The binder covered a patch of helices and loops on RspD, a type III secretion protein from Pseudomonas, where alanine, leucine, proline and tryptophan side chains lay among several arginines.

Target sequence: MLHLVQASPPQRDRMLTLIGSVCQPVRDHLLEEDEYLWCQRLAKALPADSRVLNTDDPLQYLRAWVEPAVWQRLRLGFANKRVVDLERYSNLPDRHGRLDTLWRAVIWRATAITNDHAWP

The starting design was an 83-residue minibinder that met this surface with its first and third helices.

Starting sequence: SSPAEEAELAAKKEFVRQIKKLYTFRLKELVAKVSNSPKKIKKLKRLHKKYFKLIDEALANGASENVIFKYKMDLLFSMSDVV

Structure prediction before any mutation:
Amino acid sequence: MLHLVQASPPQRDRMLTLIGSVCQPVRDHLLEEDEYLWCQRLAKALPADSRVLNTDDPLQYLRAWVEPAVWQRLRLGFANKRVVDLERYSNLPDRHGRLDTLWRAVIWRATAITNDHAWP
Amino acid sequence: SSPAEEAELAAKKEFVRQIKKLYTFRLKELVAKVSNSPKKIKKLKRLHKKYFKLIDEALANGASENVIFKYKMDLLFSMSDVV
């Protein structure tokens, strides 16, 4: 949680790119092959579940994951039109901690390259 | 122990409890998926027991949340690889 509040805009964009790749097949080449393959592996490993709505904006997964008070701080870091459009939809449900697993995995992956304790 | 240390331990215990709830549910899902393969079922149950033990030991030894999370991810990927 604190990592997201303290993350720089490029770090948040990278995390959102990874979320997008895990939740939807990525057709552009924003990710290197090893990152793309990692995202595919995670997508297969997570329960096939309640991603009933295919959202084009991975920010919906952030809004659904964090507490409302945290979202009120985080939303200030994104374009107002994007946030308004996003908030027109009901929040995504999180059953069995699937969103928490997704976000913690992505944060861990996004920080692993600069972390001396990175898993090989 | 200080209040900060007690809060940190309580947060780690809750983290482990949630992992165990999730992976108890996940094991049932994956066993159902491979119900025609006793070999895969046995391997899934073995992996589940192994990593729950590793997580319990990590918690008892004061390991960081990062270590516990690494075991969670190893379990997640290992079970998926069986299926």

Every structure and every effect on binding described here was predicted by computer, and none was measured. Each mutant was made from the best design so far and compared with it.

## Mutant 1: Q18K

Q18K left predicted binding essentially unchanged. Neither glutamine nor lysine at this position in the binder's first helix made a steady contact with the target, and the starting design was retained.

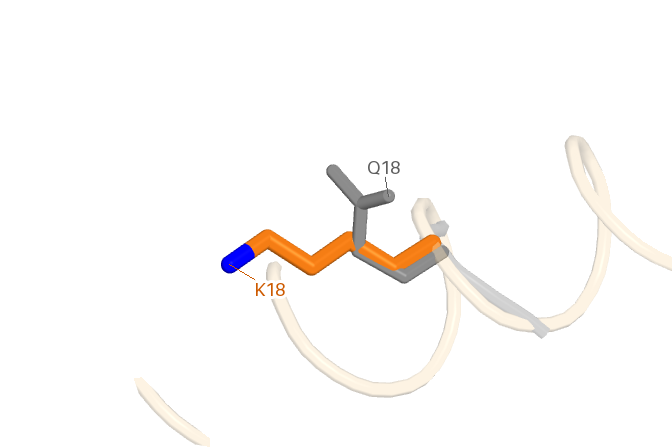
Q18K, with the old side chain gray and the new one orange; target residues, blue in close-ups, are too distant to be drawn here. Dashes in these pictures mark polar contacts in a single prediction; the text follows the consensus of the predictions, so the two can differ.

## Mutant 2: L76V

With L76V, predicted binding stayed about the same. Valine in the binder's third helix rested against target Ala45 as leucine had, suggesting that a smaller nonpolar side chain sufficed for this contact. Leucine was kept.

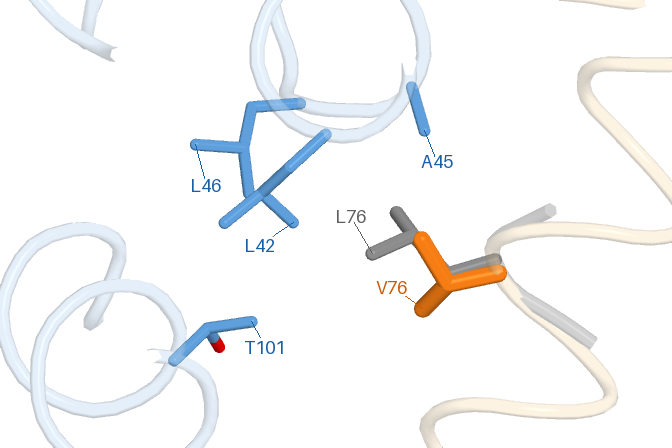
L76V beside target Leu42, Ala45, Leu46 and Thr101.

## Mutant 3: F15M/K70L

The double mutant F15M/K70L was predicted to bind more tightly. In the first helix, binder Phe15 had lain against target Arg104, which methionine only grazed. In the third, binder Lys70 had contacted target Trp108, whereas leucine reached both Trp108 and Trp119. A nonpolar side chain plausibly suited these aromatic rings better, although this mutant alone could not divide the credit. Both substitutions were carried forward.

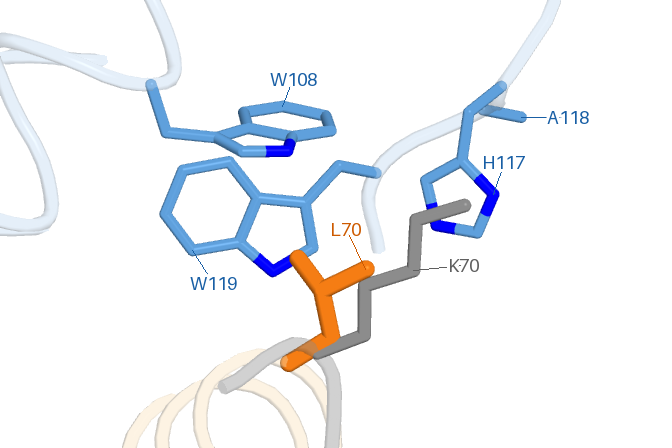
K70L with target Trp108, His117, Ala118 and Trp119.

## Mutant 4: S80Y

S80Y greatly reduced predicted binding. The small Ser80 of the binder's third helix had sat against target Ala45, and a tyrosine ring may have been too bulky for so close an approach. The mutant could not be placed reliably on the target, so this remained an inference, and serine stayed.

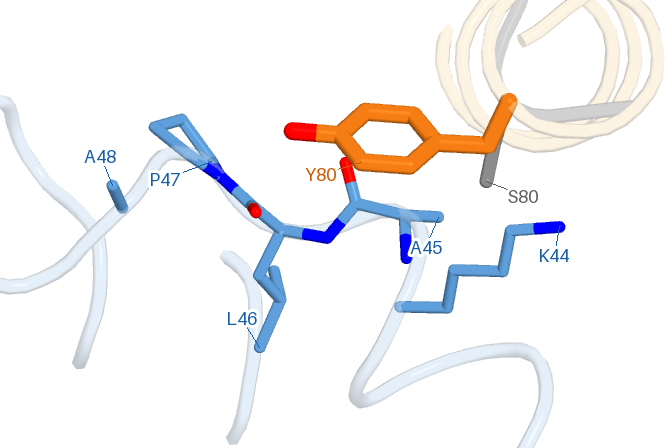
S80Y laid onto the earlier design's pose, near target Lys44, Ala45 and Pro47.

## Mutant 5: K72R

The modelled interface deteriorated with K72R. Binder Lys72, in the third helix, had touched target Thr101 and hydrogen-bonded to it. Arginine kept the hydrogen bond and added a salt bridge to target Asp100, but brought its positive charge close to target Arg104. Repulsion may have outweighed the new attraction, and the substitution was dropped.

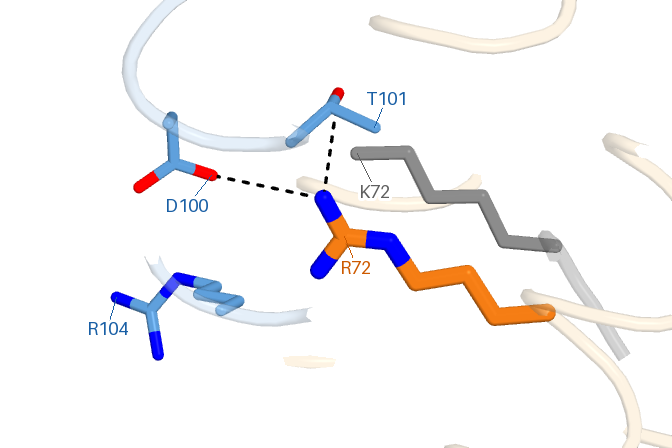
K72R among target Asp100, Thr101 and Arg104.

## Mutant 6: D74L

The D74L mutant was predicted to bind far more weakly and was discarded. Binder Asp74, in the third helix, had leaned on target Pro120, while the leucine version gave no dependable binding geometry. Leucine might seem a natural partner for proline, and the original contact did not explain the loss.

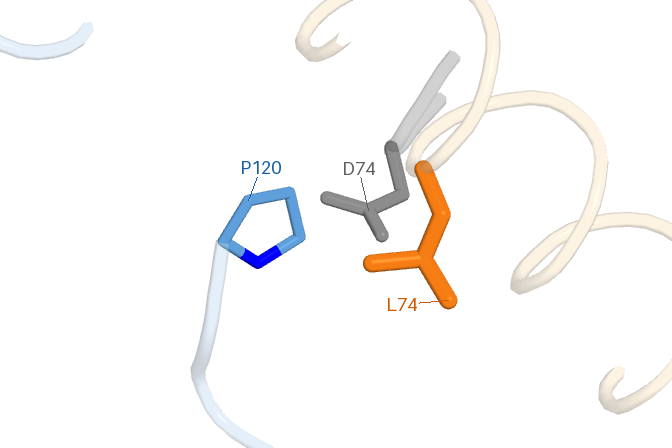
D74L next to target Pro120.

## Mutant 7: E65Y/F69E

Predicted binding was reduced by E65Y/F69E, both in the third helix. Binder Glu65 had just reached target Arg104, and tyrosine found no lasting partner. Binder Phe69 had nestled against target Arg104, Ala105 and Trp119, whereas glutamate contacted only Trp108. The binder shifted, and its Lys72 lost the hydrogen bond to target Thr101. Putting a charge in place of a well-packed ring was a likely cause, but neither substitution was tested alone. Neither was kept.

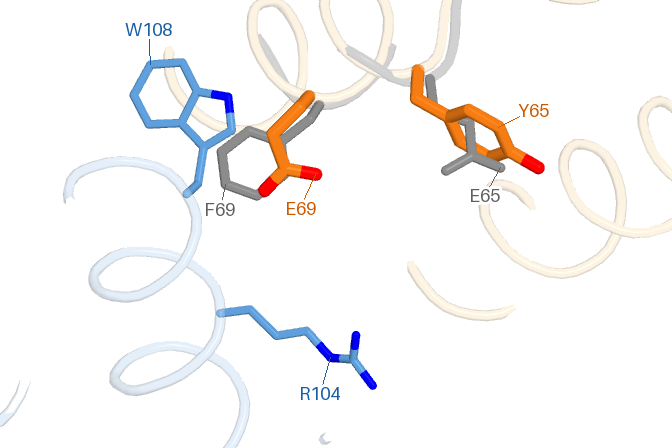
E65Y/F69E with target Arg104 and Trp108, the old binder laid onto the new pose.

## Mutant 8: F77W

F77W improved predicted binding. Binder Phe77, in the third helix, had contacted target Arg41, Leu42, Ala45 and Trp119. Tryptophan gave up Leu42 in this model but extended to target Pro120, so its larger ring perhaps spanned the patch better. Elsewhere, binder Phe25 and Glu29 gained contacts with target Pro47 and Ala48, respectively, and binder Glu65 formed a salt bridge with target Arg104. F77W joined F15M/K70L in the best design so far.

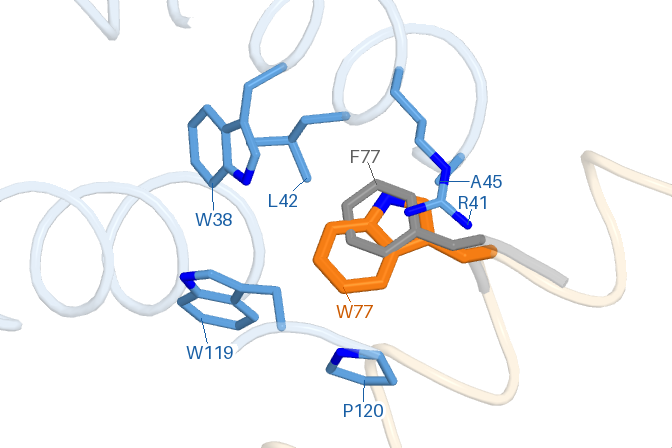
F77W among target Trp38, Arg41, Leu42, Ala45, Trp119 and Pro120.

## Mutant 9: L70K

With the reversion L70K, the modelled interface deteriorated sharply. Binder Leu70 had packed against target Trp108 and Trp119, whereas lysine merely brushed Trp119. Other contacts rearranged, with binder Phe25 and Glu29 both leaving target Pro47. By isolating position 70, this mutant supported the idea that leucine had contributed to the earlier gain, probably through nonpolar packing. Leucine remained.

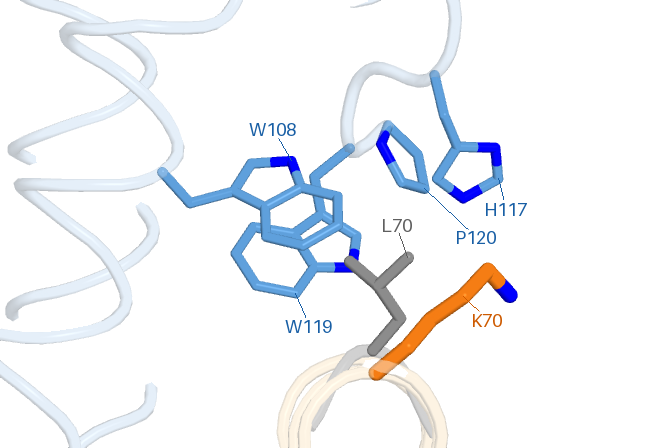
L70K with target Trp108, His117, Trp119 and Pro120.

## Mutant 10: Q18K

Q18K, now made in the F15M/K70L/F77W background, strongly reduced predicted binding and was rejected. Again, neither side chain held a steady target contact. Despite some gains elsewhere, binder Phe69 and Met73 lost target Trp119, and binder Trp77 lost target Pro120. How the lysine brought this about was unclear, but a substitution tolerated in one design had proved costly in a close relative.

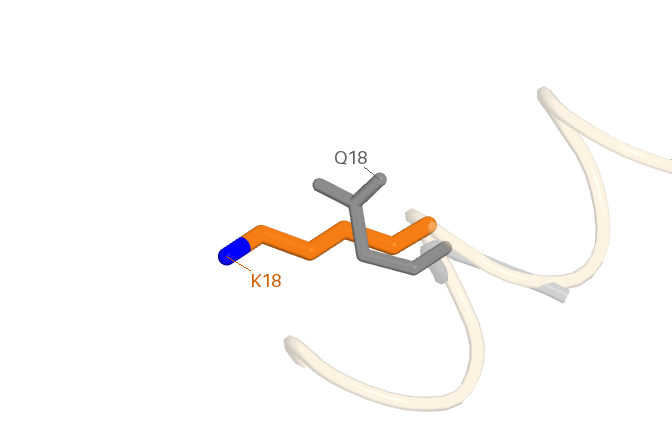
Q18K, with no target residue near enough to be drawn.

## Mutant 11: R26Q

Much weaker binding was predicted for R26Q. From the first helix, binder Arg26 had hydrogen-bonded to the backbone of target Lys44 and Leu46 and lain against Pro47. Glutamine is shorter and uncharged and probably could not reproduce that arrangement, although the mutant's position on the target was too uncertain to tell. Arginine was retained.

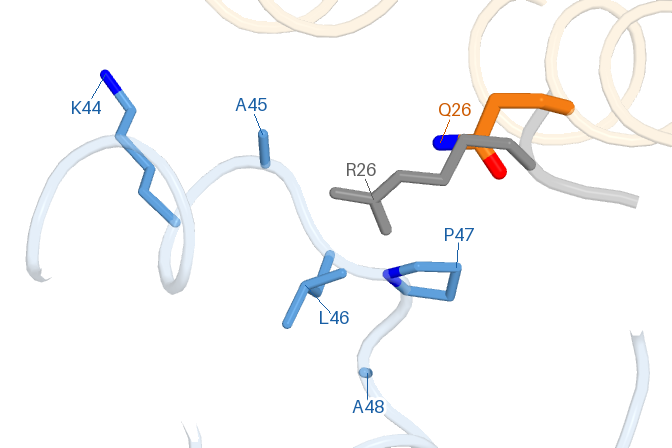
R26Q beside the target segment from Lys44 to Ala48.

## Mutant 12: K72N

The modelled interface improved with K72N. Asparagine preserved the hydrogen bond to target Thr101 without lysine's packing against it. Binder Met15, Gln18 and Lys21 gained contacts with target Arg104, Asp100 and His96, respectively, while some others lapsed, including that of binder Leu70 with target Trp108. Together with K72R, this suggested that a short, neutral hydrogen-bonding group suited the neighbourhood of target Arg104 better than a long, positive one. K72N was carried forward.

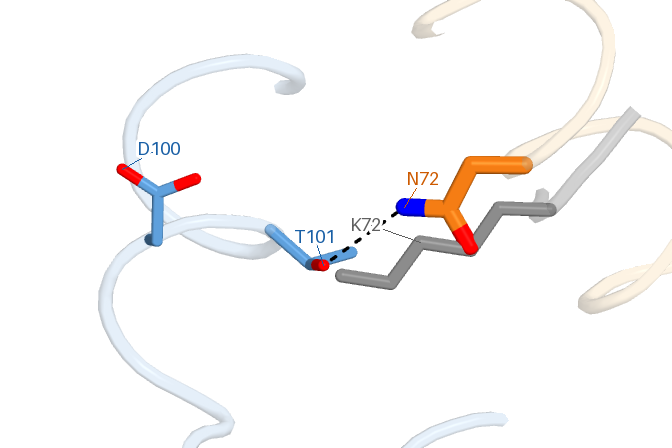
K72N with target Asp100 and Thr101.

## Mutant 13: E65W

E65W reduced predicted binding. Binder Glu65 had formed a salt bridge with target Arg104, whereas tryptophan simply lay against that arginine, and binder Trp77 also lost touch with target Pro120. Charge pairing appeared to be worth more here than added aromatic surface, and glutamate stayed.

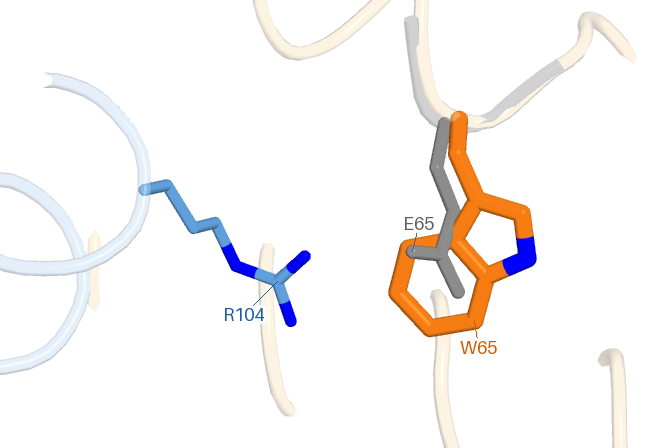
E65W next to target Arg104.

## Mutant 14: W77V

Predicted binding fell steeply with W77V. Binder Trp77 had by now spanned target Arg41, Leu42, Ala45, Trp119 and Pro120, of which valine reached only Trp119. Contacts along the first helix also changed, with binder Gln18 and Lys21 losing target Asp100 and His96. Valine was presumably too small to bridge this broad patch, and it was not adopted.

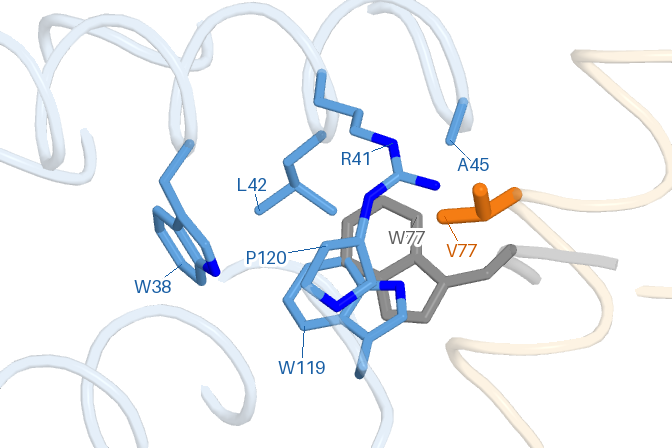
W77V among target Trp38, Arg41, Leu42, Ala45, Trp119 and Pro120.

## Mutant 15: I19M

The I19M mutant was predicted to bind much more weakly. Neither side chain at this first-helix position touched the target consistently, yet binder Phe69 lost target Trp108, binder Trp77 lost target Pro120, and binder Asn72 lost its hydrogen bond to target Thr101. Isoleucine, which was kept, may have helped to position the binder's helices, though the contacts did not establish a cause.

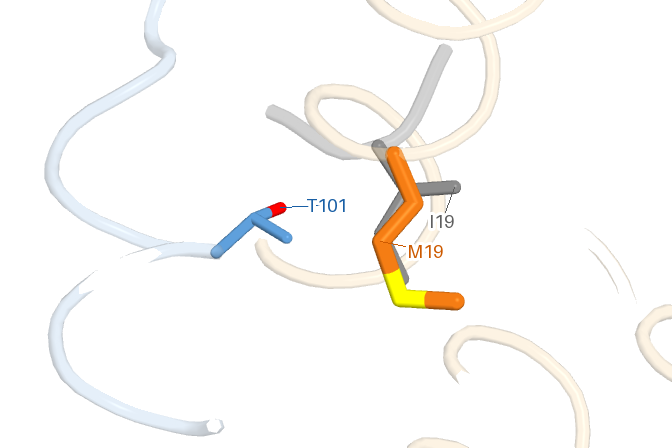
I19M near target Thr101.

## Mutant 16: F25Y/W77F

F25Y/W77F made little difference to predicted binding. Tyrosine in the first helix kept phenylalanine's contacts with target Pro47 and His96, and binder Phe77 kept all of tryptophan's partners except target Pro120. Aromatic exchanges thus seemed tolerable as a pair, although a gain at one position could have masked a loss at the other. The best design so far stood.

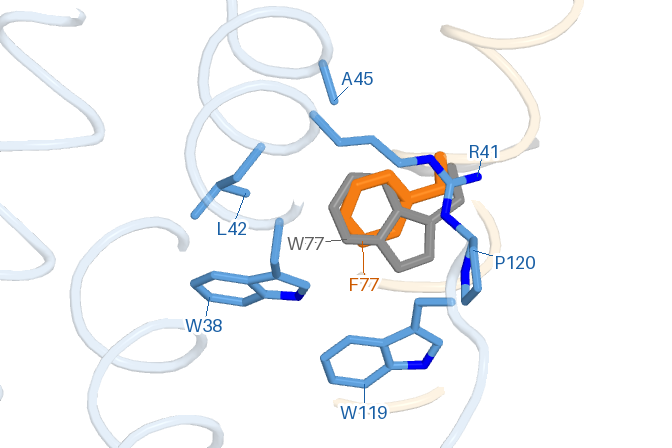
W77F with target Trp38, Arg41, Leu42, Ala45, Trp119 and Pro120.

## Mutant 17: N66H

Predicted binding was effectively unchanged by N66H. Asparagine and histidine at this third-helix position both only skimmed target Trp108, which suggested that little depended on the contact. Asparagine was retained.

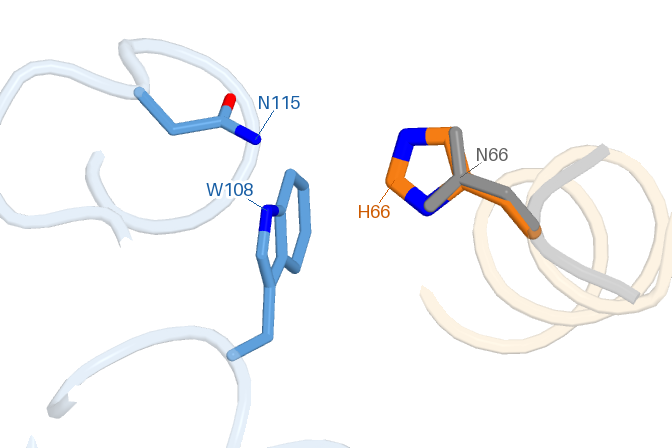
N66H near target Trp108 and Asn115.

## Mutant 18: D74N/L76P

With D74N/L76P, predicted binding was greatly reduced. Binder Asp74 had lightly touched target Pro120, and binder Leu76 had rested on target Ala45 and Leu46, but the mutant yielded no trustworthy arrangement. Proline lacks a backbone amide hydrogen and may have disrupted the third helix. Replacing Asp74 had also been costly before, however, so either substitution could have been responsible. Both were dropped.

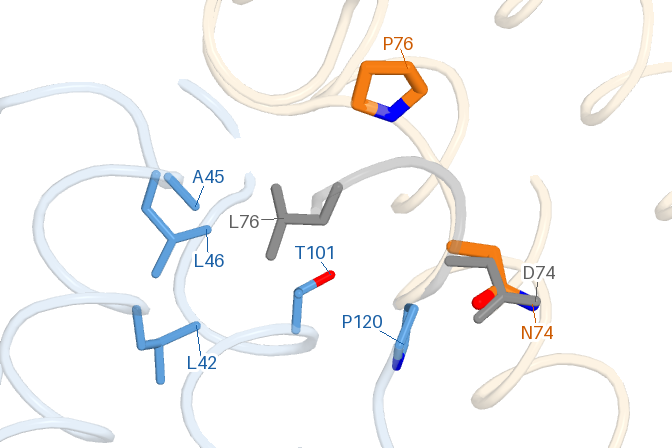
D74N/L76P laid onto the earlier design's pose, with target Leu42, Ala45, Leu46, Thr101 and Pro120.

## The resulting design

The best design overall was mutant 12, which carried F15M/K70L/K72N/F77W. It was predicted to bind far more tightly than the starting design, and its interface was modelled with confidence.

Final sequence: SSPAEEAELAAKKEMVRQIKKLYTFRLKELVAKVSNSPKKIKKLKRLHKKYFKLIDEALANGASENVIFLYNMDLLWSMSDVV

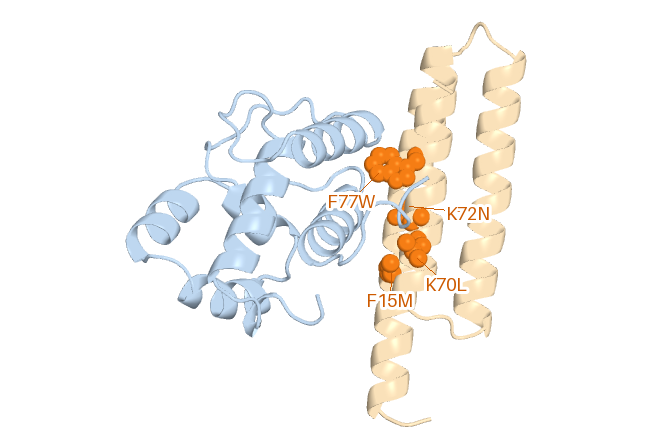
The whole final complex, with the target pale blue, the binder pale orange and the side chains that differ from the start as orange spheres.

The predictions favored a largely nonpolar face on the binder's third helix. This meant a large aromatic residue at position 77, with tryptophan reaching from target Arg41 to Pro120, and leucine at 70 near the target's tryptophans, alongside binder Phe69, Met73 and leucine or valine at 76. Polar contacts surrounded this face: a neutral Asn72 on the binder hydrogen-bonded to target Thr101, and binder Glu65 paired with target Arg104. Binder Asp81 paired with target Arg41, though it was never varied. On the first helix, the models favored arginine at 26 to engage the target backbone around Lys44, and an aromatic ring at 25 lay against target Pro47 and His96.

The predictions disfavored positive charge at binder positions 70 and 72, a small side chain at 77, a bulky one at 80 and tryptophan at 65. Glutamate at 69 and proline at 76 were suspect, though tested only in double mutants. Finally, the models favored keeping binder Gln18, Ile19 and Asp74, where substitutions could be costly despite little direct contact with the target.